Amid a largely greasy surface, one loop of this target carries a pair of neighbouring glutamates, and the second is the most distinctive residue of the site: a negative charge at the edge of a hydrophobic patch. The target is an outer membrane protein beta-barrel domain-containing protein from Anaeromyxobacter. The binder is a minibinder of 81 residues, built mainly from helices.

Target sequence: MTKFAWSVLALALLGAPAAARAGGLLELSVGSGARIDPSPTERIPTNVMLTAGYGFADMLKLELGAVANLGDVEDSKFDVDLRPMLVVSPPLFPVYLRGIMTVNSLVEEPVKIGYGGALGVRLGVMGLGAFVEAGVLARIVEVPDAAGVTHDKTFTIVEGRIGGYWD

Starting binder sequence: SKDEELAADFLKKAGEALKAADEGDDDKTEEKLEELLESLAKIIEEAENAPAYALPAAFILIFLLVDNPNLRKAFRKIVHR

Structure prediction before any mutation:
Amino acid sequence: MTKFAWSVLALALLGAPAAARAGGLLELSVGSGARIDPSPTERIPTNVMLTAGYGFADMLKLELGAVANLGDVEDSKFDVDLRPMLVVSPPLFPVYLRGIMTVNSLVEEPVKIGYGGALGVRLGVMGLGAFVEAGVLARIVEVPDAAGVTHDKTFTIVEGRIGGYWD
Amino acid sequence: SKDEELAADFLKKAGEALKAADEGDDDKTEEKLEELLESLAKIIEEAENAPAYALPAAFILIFLLVDNPNLRKAFRKIVHR
């Protein structure tokens, strides 16, 4: 991460929250989609994301999502991906842009990082609303080979998401 | 203010954890990271506007862990206790 990014986060922590008036939010959403690369195209498991966020300016929010994949139920393992996100949502305009980082394996090496973005539409009144969005993610996923040895692969995923927000 | 003091303490602890990790002192790194995690917990529990401060602090912690193998090593030890 660049020195500029660190400086921005440090300044945000020290100063910008004290200037904010009311900016907390929660989201609950369901997403699914398909891996489009490598071929062939395959559908990905449905996931649920719980998101907490805080708005620092009229059009900027930081959000942290915790994602659980519904296809992993049989393993009975706790396997939750984190998504640090930045949302640009112009006031009086229903279209927003979401920048997404995906992080898994913080408790195991190697750490696996993905990146993506999404475009969405939200509509709500009085602190309650709904949203729908579509995005593209590049994620690193472990895949076993014919001998059963796992290897990392980069998947390009198109993901749709629908949910509700409370702010 | 109380919230700004909690945030400043978090940033101080983050700097100390980074210094220990850069020096390669695994025991000190674990100690300083644990103090950093406790500082984040304190923001969550005690800040008047906890979301405003806990989210940027959590982002900083995540990015520190992503960027630093020695911090991840310490983090795994703490998590697996």

That glutamate is the target's E109. In the starting design, the binder's R72 and R76, both on helix 4, form salt bridges with it. Most other contacts come from helix 3 of the binder. Its F59 packs on the target's L62, E63, L64 and P84, its I62 on L64, L82 and P84, and its V66 on M101, V103 and I113. Just before that helix, the binder's N49 hydrogen-bonds to the target's Y54. Around these strands lie the target's first helix, with W6, L9 and L13, and the loop residues L106 and V107.

Every verdict on binding below rests on a computed estimate of the interface, and the structures are modelled too; nothing here has been measured. Each variant is compared with the current lead, which at first is the starting design.

Is predicted binding better after V66L, a swap in the middle of helix 3, or not? Not; it is much worse, and the lead stays. V66 packs on the target's M101, V103 and I113. With L66 the model finds no placement it can trust, so no new contacts can be read. Leucine is larger than valine, and a likely reading is that this spot has no room for the extra bulk.

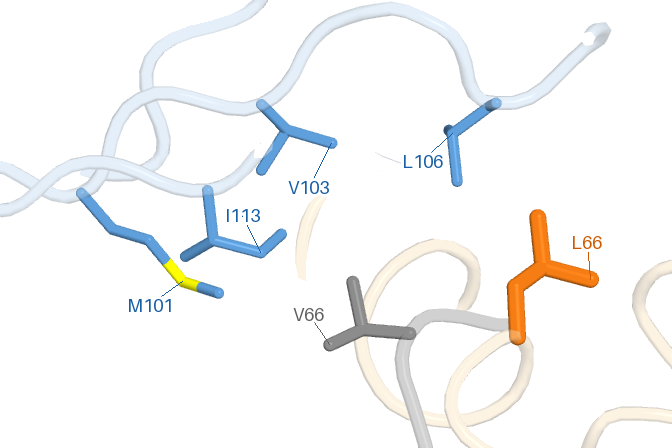
V66L laid onto the earlier design's pose, with the old side chain gray, the new one orange and the target's M101, V103, L106 and I113 blue. Throughout, dashed lines are the polar contacts of just the one model drawn; the description keeps to bonds found in a majority of the models.

Does P56K + F59T + F63L, all on helix 3, bring about stronger predicted binding than the current lead's? No, binding weakens by a wide margin, and none of the swaps is kept. Before, P56 touches the target's L13 and F56, F59 covers L62, E63, L64 and P84, and F63 reaches M1, W6, L9 and M101. Afterwards the complex has no dependable model. Together the swaps remove two aromatic rings and add a charge on a greasy surface, which probably hurts, but the share of each is unknown.

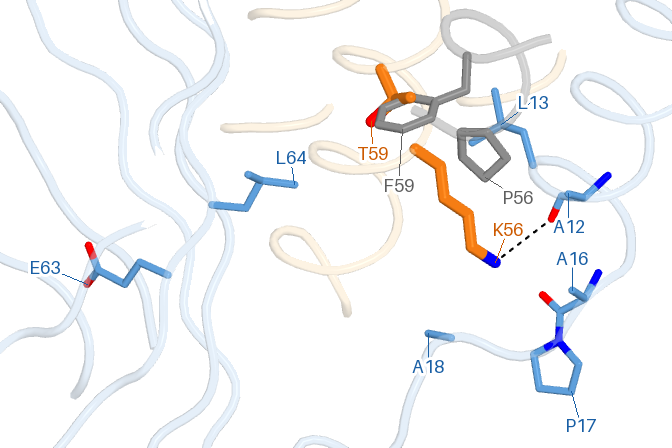
P56K and F59T in close-up, with the target's A12, L13, A16, P17, A18, E63 and L64.

In the computational model, does A52G + F59H + I62L, again on helix 3, tighten or loosen the complex with the target? It tightens the complex, and all three swaps carry forward. H59 still packs on the target's L62, L64 and P84, and its side chain now hydrogen-bonds to the backbone of E63. L62 keeps L82 and P84, gives up L64, and adds V103 and L106. G52 has only a marginal contact with Y54, where A52 packed on it. The whole pose shifts, so the gain can't be assigned to one swap; the new polar contact at H59 is a plausible contributor.

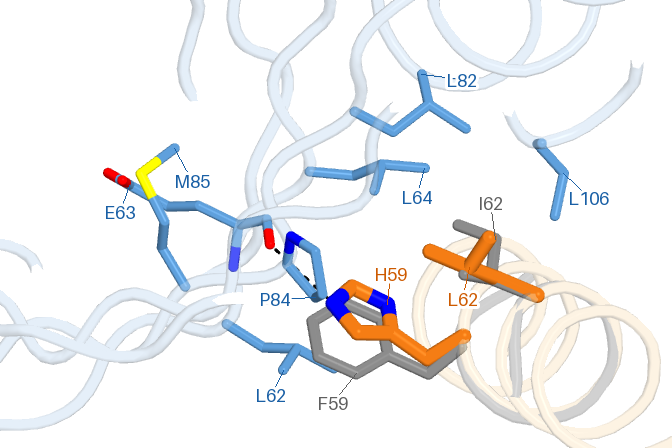
F59H and I62L, with the old binder laid onto the new pose, beside the target's L62, E63, L64, L82, P84, M85 and L106.

Statement: L62F + R72E + V79A would impair recognition of the target. True? True, the prediction is for recognition to be badly impaired, so the lead is unchanged. L62 on helix 3 packs on the target's L82, P84, V103 and L106; R72 on helix 4 packs on E109 and V111 and pairs with the charge of E109; V79, near the end of helix 4, has no lasting contact. The variant yields no reliable pose. E72 would set a negative charge against the negative E109, a probable source of trouble, though the other two swaps may share the blame.

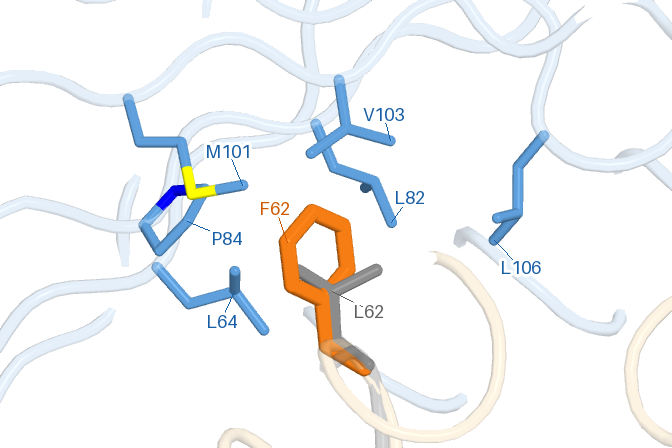
L62F laid onto the earlier design's pose, with the target's L64, L82, P84, M101, V103 and L106.

For predicted binding to the target, is the I44Y variant, changed on helix 2, an upgrade or a downgrade? An upgrade, and Y44 joins the lead. I44 makes no steady contact with the target. Y44 packs on A12, G15 and A18 of the target's first helix, and its side chain hydrogen-bonds to the backbone of A12. Because this swap stands alone, the gain belongs to it. Tyrosine probably suits the spot because it is both broad and able to hydrogen-bond, whereas isoleucine offers only a smaller greasy surface.

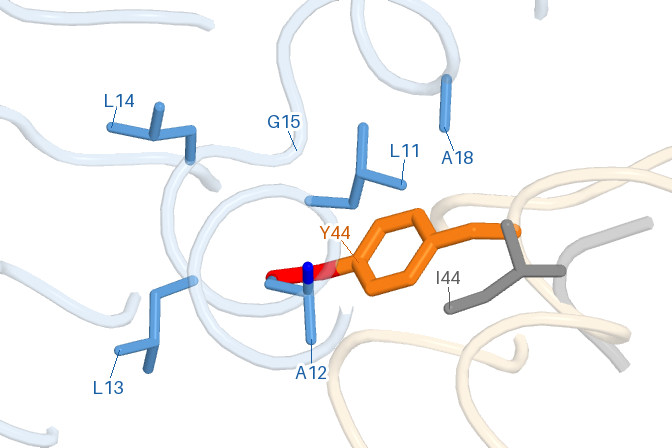
I44Y in close-up, with the target's L11, A12, L13, L14, G15 and A18.

Is predicted binding better after L37I + E45I + G52Y, or not? Not; it's worse, and the lead keeps its L37, E45 and G52. Positions 37 and 45, on helix 2, have no steady target contact before or after. At the start of helix 3, G52 only grazes the target's Y54 and F56, while Y52 packs on Y54. Yet N49 loses both its hydrogen bond to Y54 and its packing there, and L55 lets go of Y54 as well. The new ring may be too bulky beside N49, but with three swaps made together that remains a guess.

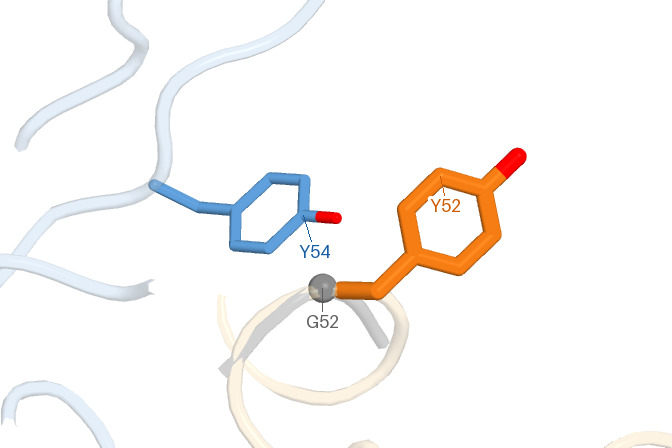
G52Y in close-up, with the target's Y54.

Does V79T, near the end of helix 4, bring about stronger predicted binding than that of the current lead? No, binding weakens, and V79 stays. In the present lead V79 packs on the target's W6 and V107; T79 touches A5 instead. Farther off, L55 loses its contact with Y54. Threonine is more polar than valine, so it is probably a poorer partner for the greasy surface of W6 and V107.

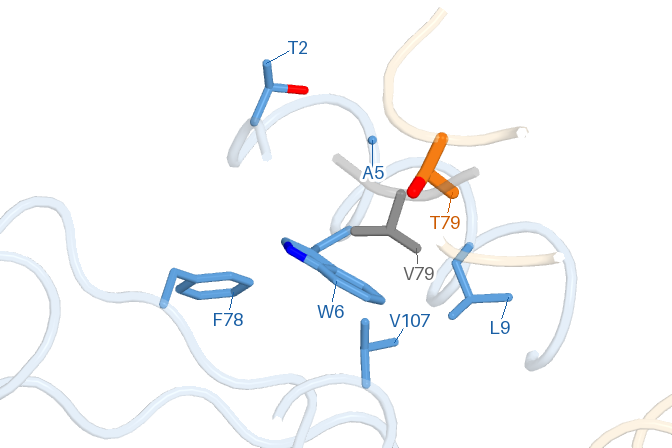
V79T in close-up, with the target's T2, A5, W6, L9, F78 and V107.

In the computational model, does G52P + L62V + F63L, all on helix 3, tighten or loosen the complex? It loosens the complex, and the lead stands. V62 holds on to the target's L82 but loses P84 and V103, and L63 keeps M101 but loses P84. P52 does pack on Y54, and P56 joins it there, while R72 gains L106. Against that, N49 loses its hydrogen bond and packing on Y54. The smaller side chains at 62 and 63 plausibly leave P84 less well covered, though the proline swap can't be separated from them.

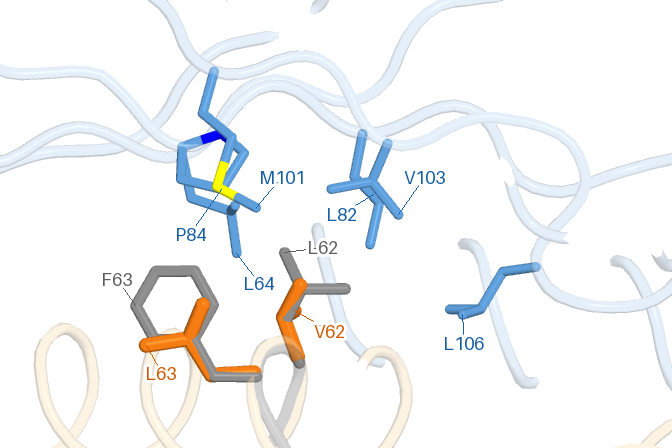
L62V and F63L in close-up, with the target's L64, L82, P84, M101, V103 and L106.

Statement: Y44L, on helix 2, would impair recognition of the target. True? True, recognition is predicted to be severely impaired, and Y44 remains. L44 packs on the target's L11 and A12, but G15 and A18 are lost, along with the hydrogen bond to the backbone of A12. N49 also loses Y54, and P51 loses A18. Leucine's side chain cannot hydrogen-bond, so the missing polar contact is a likely part of the cost.

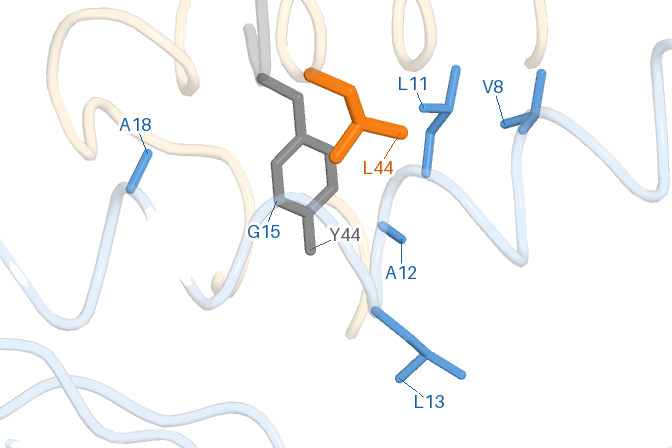
Y44L in close-up, with the target's V8, L11, A12, L13, G15 and A18.

For predicted binding to the target, is the R72Y variant, altered on helix 4, an upgrade or a downgrade? A downgrade, and a large one, so R72 stays. R72 packs on the target's E109 and V111 and forms a salt bridge with E109. Once it is tyrosine, the model no longer settles on a credible complex. Tyrosine carries no positive charge to answer E109, which probably matters here, and this time no other swap confuses the picture.

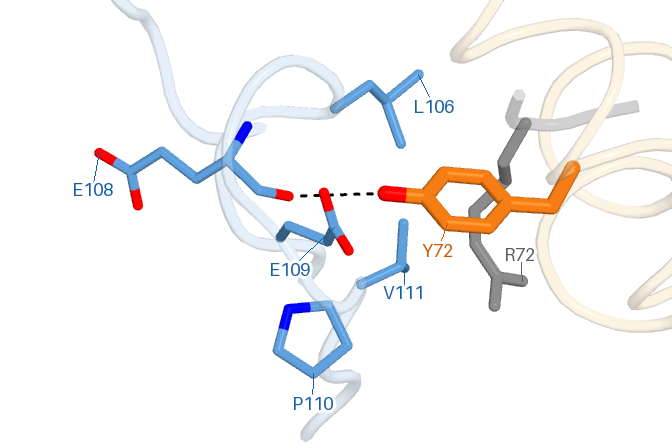
R72Y in close-up, with the target's L106, E108, E109, P110 and V111.

Is predicted binding better after L37Q + L40I + E48S, or not? Not better; it is about unchanged, and the lead is kept as it was. Q37 on helix 2 has no steady contact with the target, just like L37. I40, on the same helix, brushes the target's L11, where L40 had no steady contact. In the loop after it, S48 grazes R21 much as E48 did. L55 loses its packing on Y54, with no visible cost overall. These swaps sit where little touches the target, which fits the flat result.

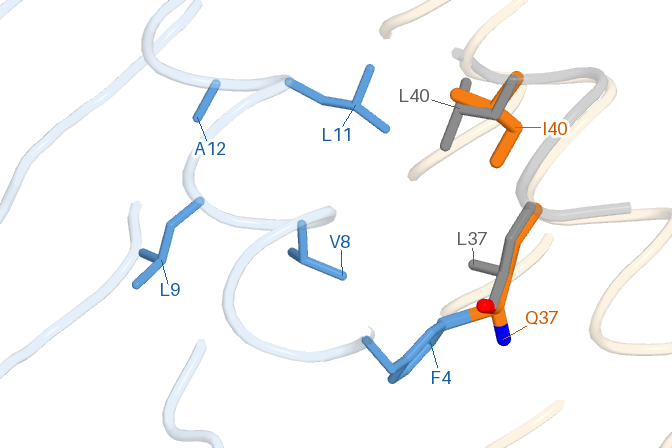
L37Q and L40I in close-up, with the target's F4, V8, L9, L11 and A12.

Does A50L, at the start of helix 3, bring about stronger predicted binding than that of the current lead? No, binding weakens, and A50 is retained. The small A50 packs on the target's A18, while the larger L50 finds no steady contact at all. Nearby, Y44 loses G15 and P51 loses A19. The likely reason is size: leucine may be too big for a place where alanine fits closely.

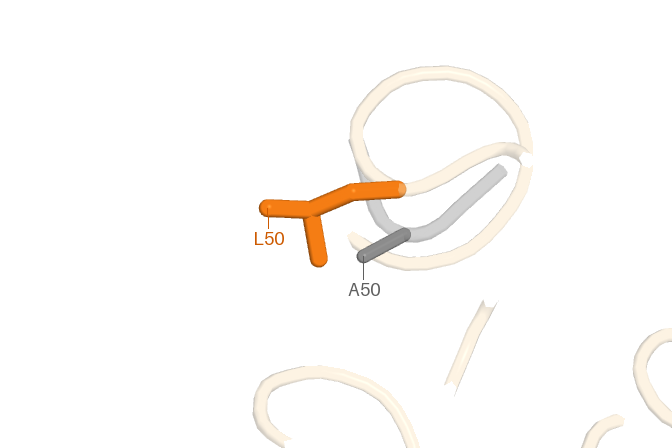
A50L, with the old binder laid onto the new pose and no target residue close enough to be drawn.

In the computational model, does L40M + Y44R + R76V tighten or loosen the complex with the target? It loosens the complex greatly, and none of these swaps is adopted. On helix 2, L40 has no steady contact, while Y44 packs on the target's A12, G15 and A18 and hydrogen-bonds to the backbone of A12. On helix 4, R76 packs on V107, hydrogen-bonds to its backbone and forms a salt bridge with E109. The variant gives no pose worth interpreting. Valine at 76 cannot carry the charge that meets E109, a probable loss, but R44 and M40 may also contribute.

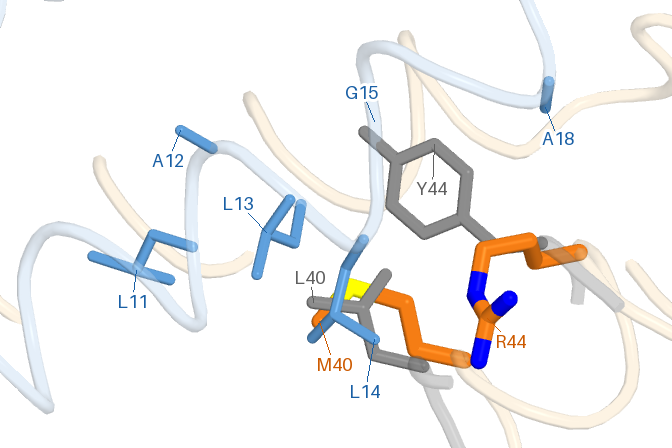
Y44R and L40M in close-up, with the target's L11, A12, L13, L14, G15 and A18.

Statement: A58R, on helix 3, would impair recognition of the target. True? True, the predicted damage is large, and the lead keeps A58. A58 only skims the target's L64; R58 packs on it. That local contact doesn't rescue the variant: the pose shifts, and P51 loses A18. A long, charged side chain probably sits badly against greasy L64 where a small one had passed close by.

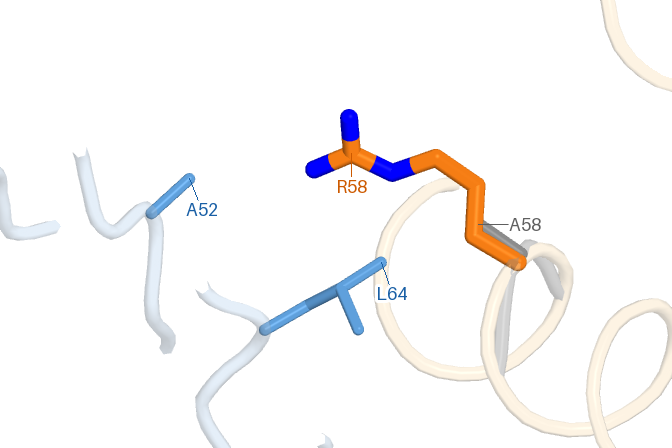
A58R, with the old binder laid onto the new pose, beside the target's A52 and L64.

For predicted binding to the target, is the H59F variant, which changes helix 3 alone, an upgrade or a downgrade? A downgrade, again a large one, so H59 stays. F59 packs on the target's L62, E63, L64 and P84, which is no less packing than H59 had. What disappears is the side-chain hydrogen bond to the backbone of E63. P56 also loses L62 and F63 loses P84, while L55 gains L62. Phenylalanine can't form that hydrogen bond, so its loss probably outweighs the good packing.

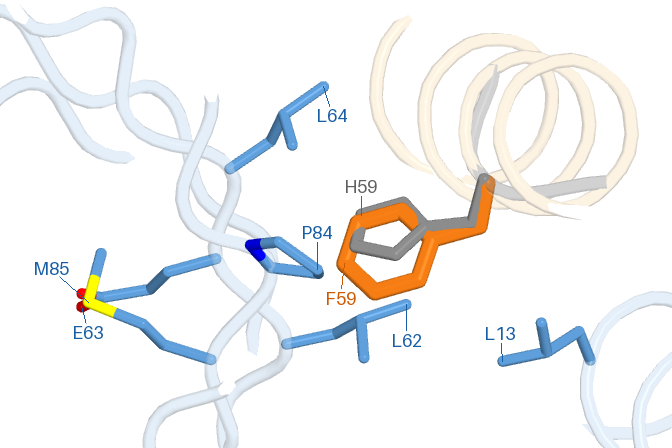
H59F, with the old binder laid onto the new pose, beside the target's L13, L62, E63, L64, P84 and M85.

Is predicted binding better after A7R + L55I + V79Y, or not? Better, yes, and all three swaps enter the lead. R7 on helix 1 touches nothing steadily, as A7 did. I55 on helix 3 keeps L55's packing on the target's A52, G53 and Y54 and adds L62. At the end of helix 4, Y79 keeps W6 and V107, adds V80, and makes a hydrogen bond to W6 through its own backbone. The broad aromatic ring of Y79 may help cover this greasy corner, but the gain belongs to the three swaps jointly.

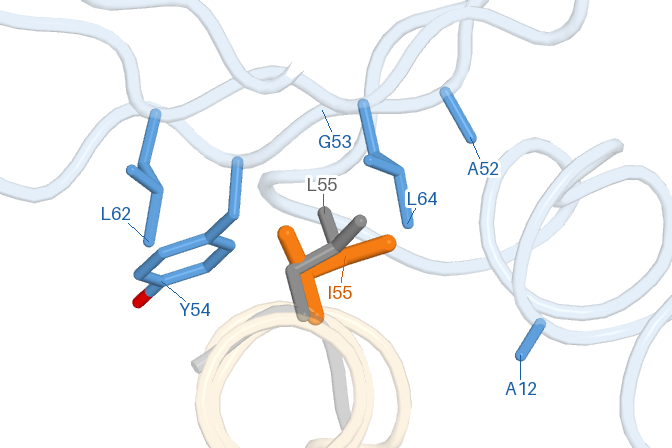
L55I in close-up, with the target's A12, A52, G53, Y54, L62 and L64.

Does A50G, back at the start of helix 3, bring about stronger predicted binding than that of the current lead? No, binding weakens sharply, and A50 survives again. A50 now only grazes the target's R21, and G50 only grazes A22. The larger changes are around it: A47 loses its backbone hydrogen bond to R21, N49 its hydrogen bond to Y54, and P51 its packing on G24. Y53 and P56 gain Y54, and R76 gains packing on E109, without making up the difference. Since leucine also fared worse here, alanine's size seems to suit the position.

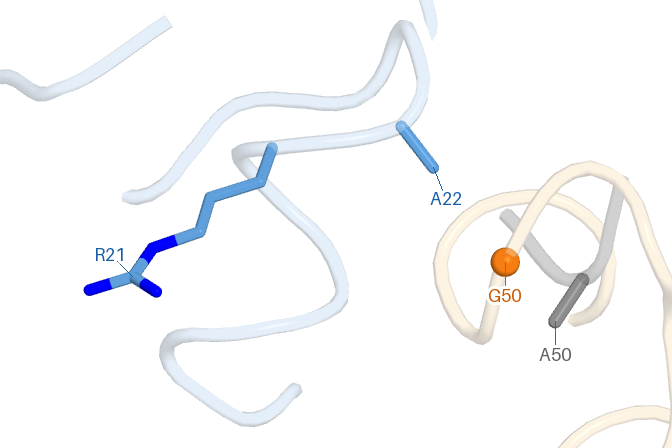
A50G in close-up, with the target's R21 and A22.

In the computational model, does E45Q + L62A + R72S tighten or loosen the complex? It loosens the complex by a wide margin, and the lead is untouched. E45 on helix 2 has no steady contact. L62 on helix 3 packs on the target's L82, P84 and V103, and R72 on helix 4 packs on E109 and V111 and pairs with E109. No trustworthy pose remains to show what replaces them. The variant gives up both greasy bulk at 62 and positive charge at 72, either of which could plausibly weaken the interface.

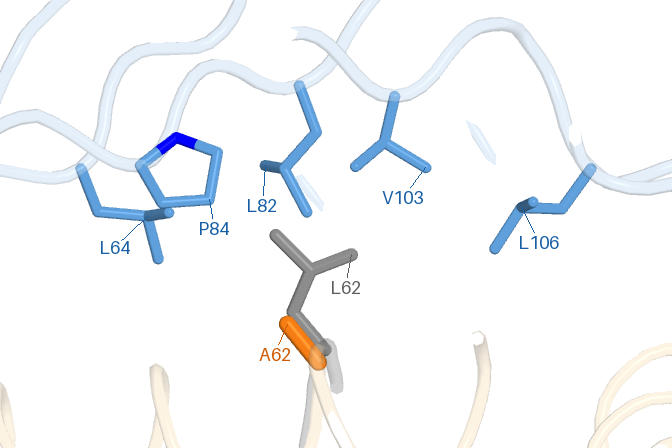
L62A in close-up, with the target's L64, L82, P84, V103 and L106.

The best design overall is therefore the lead that gained R7, I55 and Y79, on top of Y44, G52, H59 and L62. It is predicted to bind far better than the starting design.

Final binder sequence: SKDEELRADFLKKAGEALKAADEGDDDKTEEKLEELLESLAKIYEEAENAPGYAIPAAHILLFLLVDNPNLRKAFRKIYHR

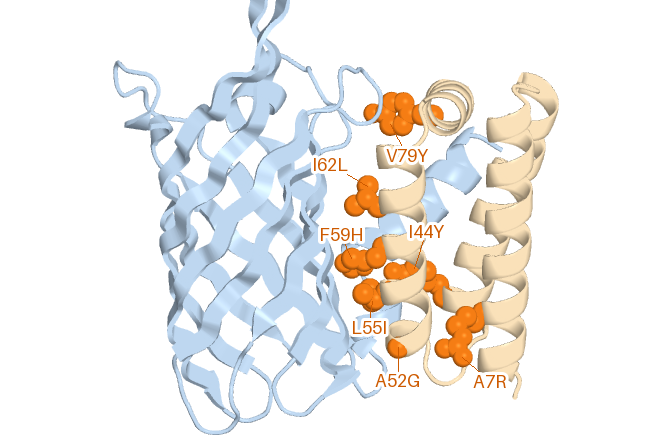
The whole final complex, with the target pale blue, the binder pale orange and the side chains that differ from the start shown as orange spheres.

What does this target want from a binder? The predictions favor a positive charge facing E109. R72 is the clearest case, since tyrosine alone at that position fares far worse; R76 makes a similar salt bridge, but was only changed alongside other residues. They also favor side chains that pair packing with a hydrogen bond to the target's backbone: histidine at 59, over the strand around E63, and tyrosine at 44, against the target's first helix. Swapping either for a purely greasy residue costs a great deal.

Elsewhere, fit seems to count most. The predictions favor valine at 66 and alanine at 50 and 58, where every replacement tried is worse. Leucine at 62 looks well matched to L82, P84 and V103, and tyrosine at 79 to W6 and V107, though the evidence for both comes mostly from combined swaps. Glycine at 52 rests on combined swaps too, but it leaves N49 free to hold Y54.

What to avoid, on this evidence, is a negative or uncharged residue at 72, a long charged one at 58, and extra bulk at 50 or 66. Positions 37 and 45 on helix 2 make no steady contact in the lead, so changes there promise little by themselves.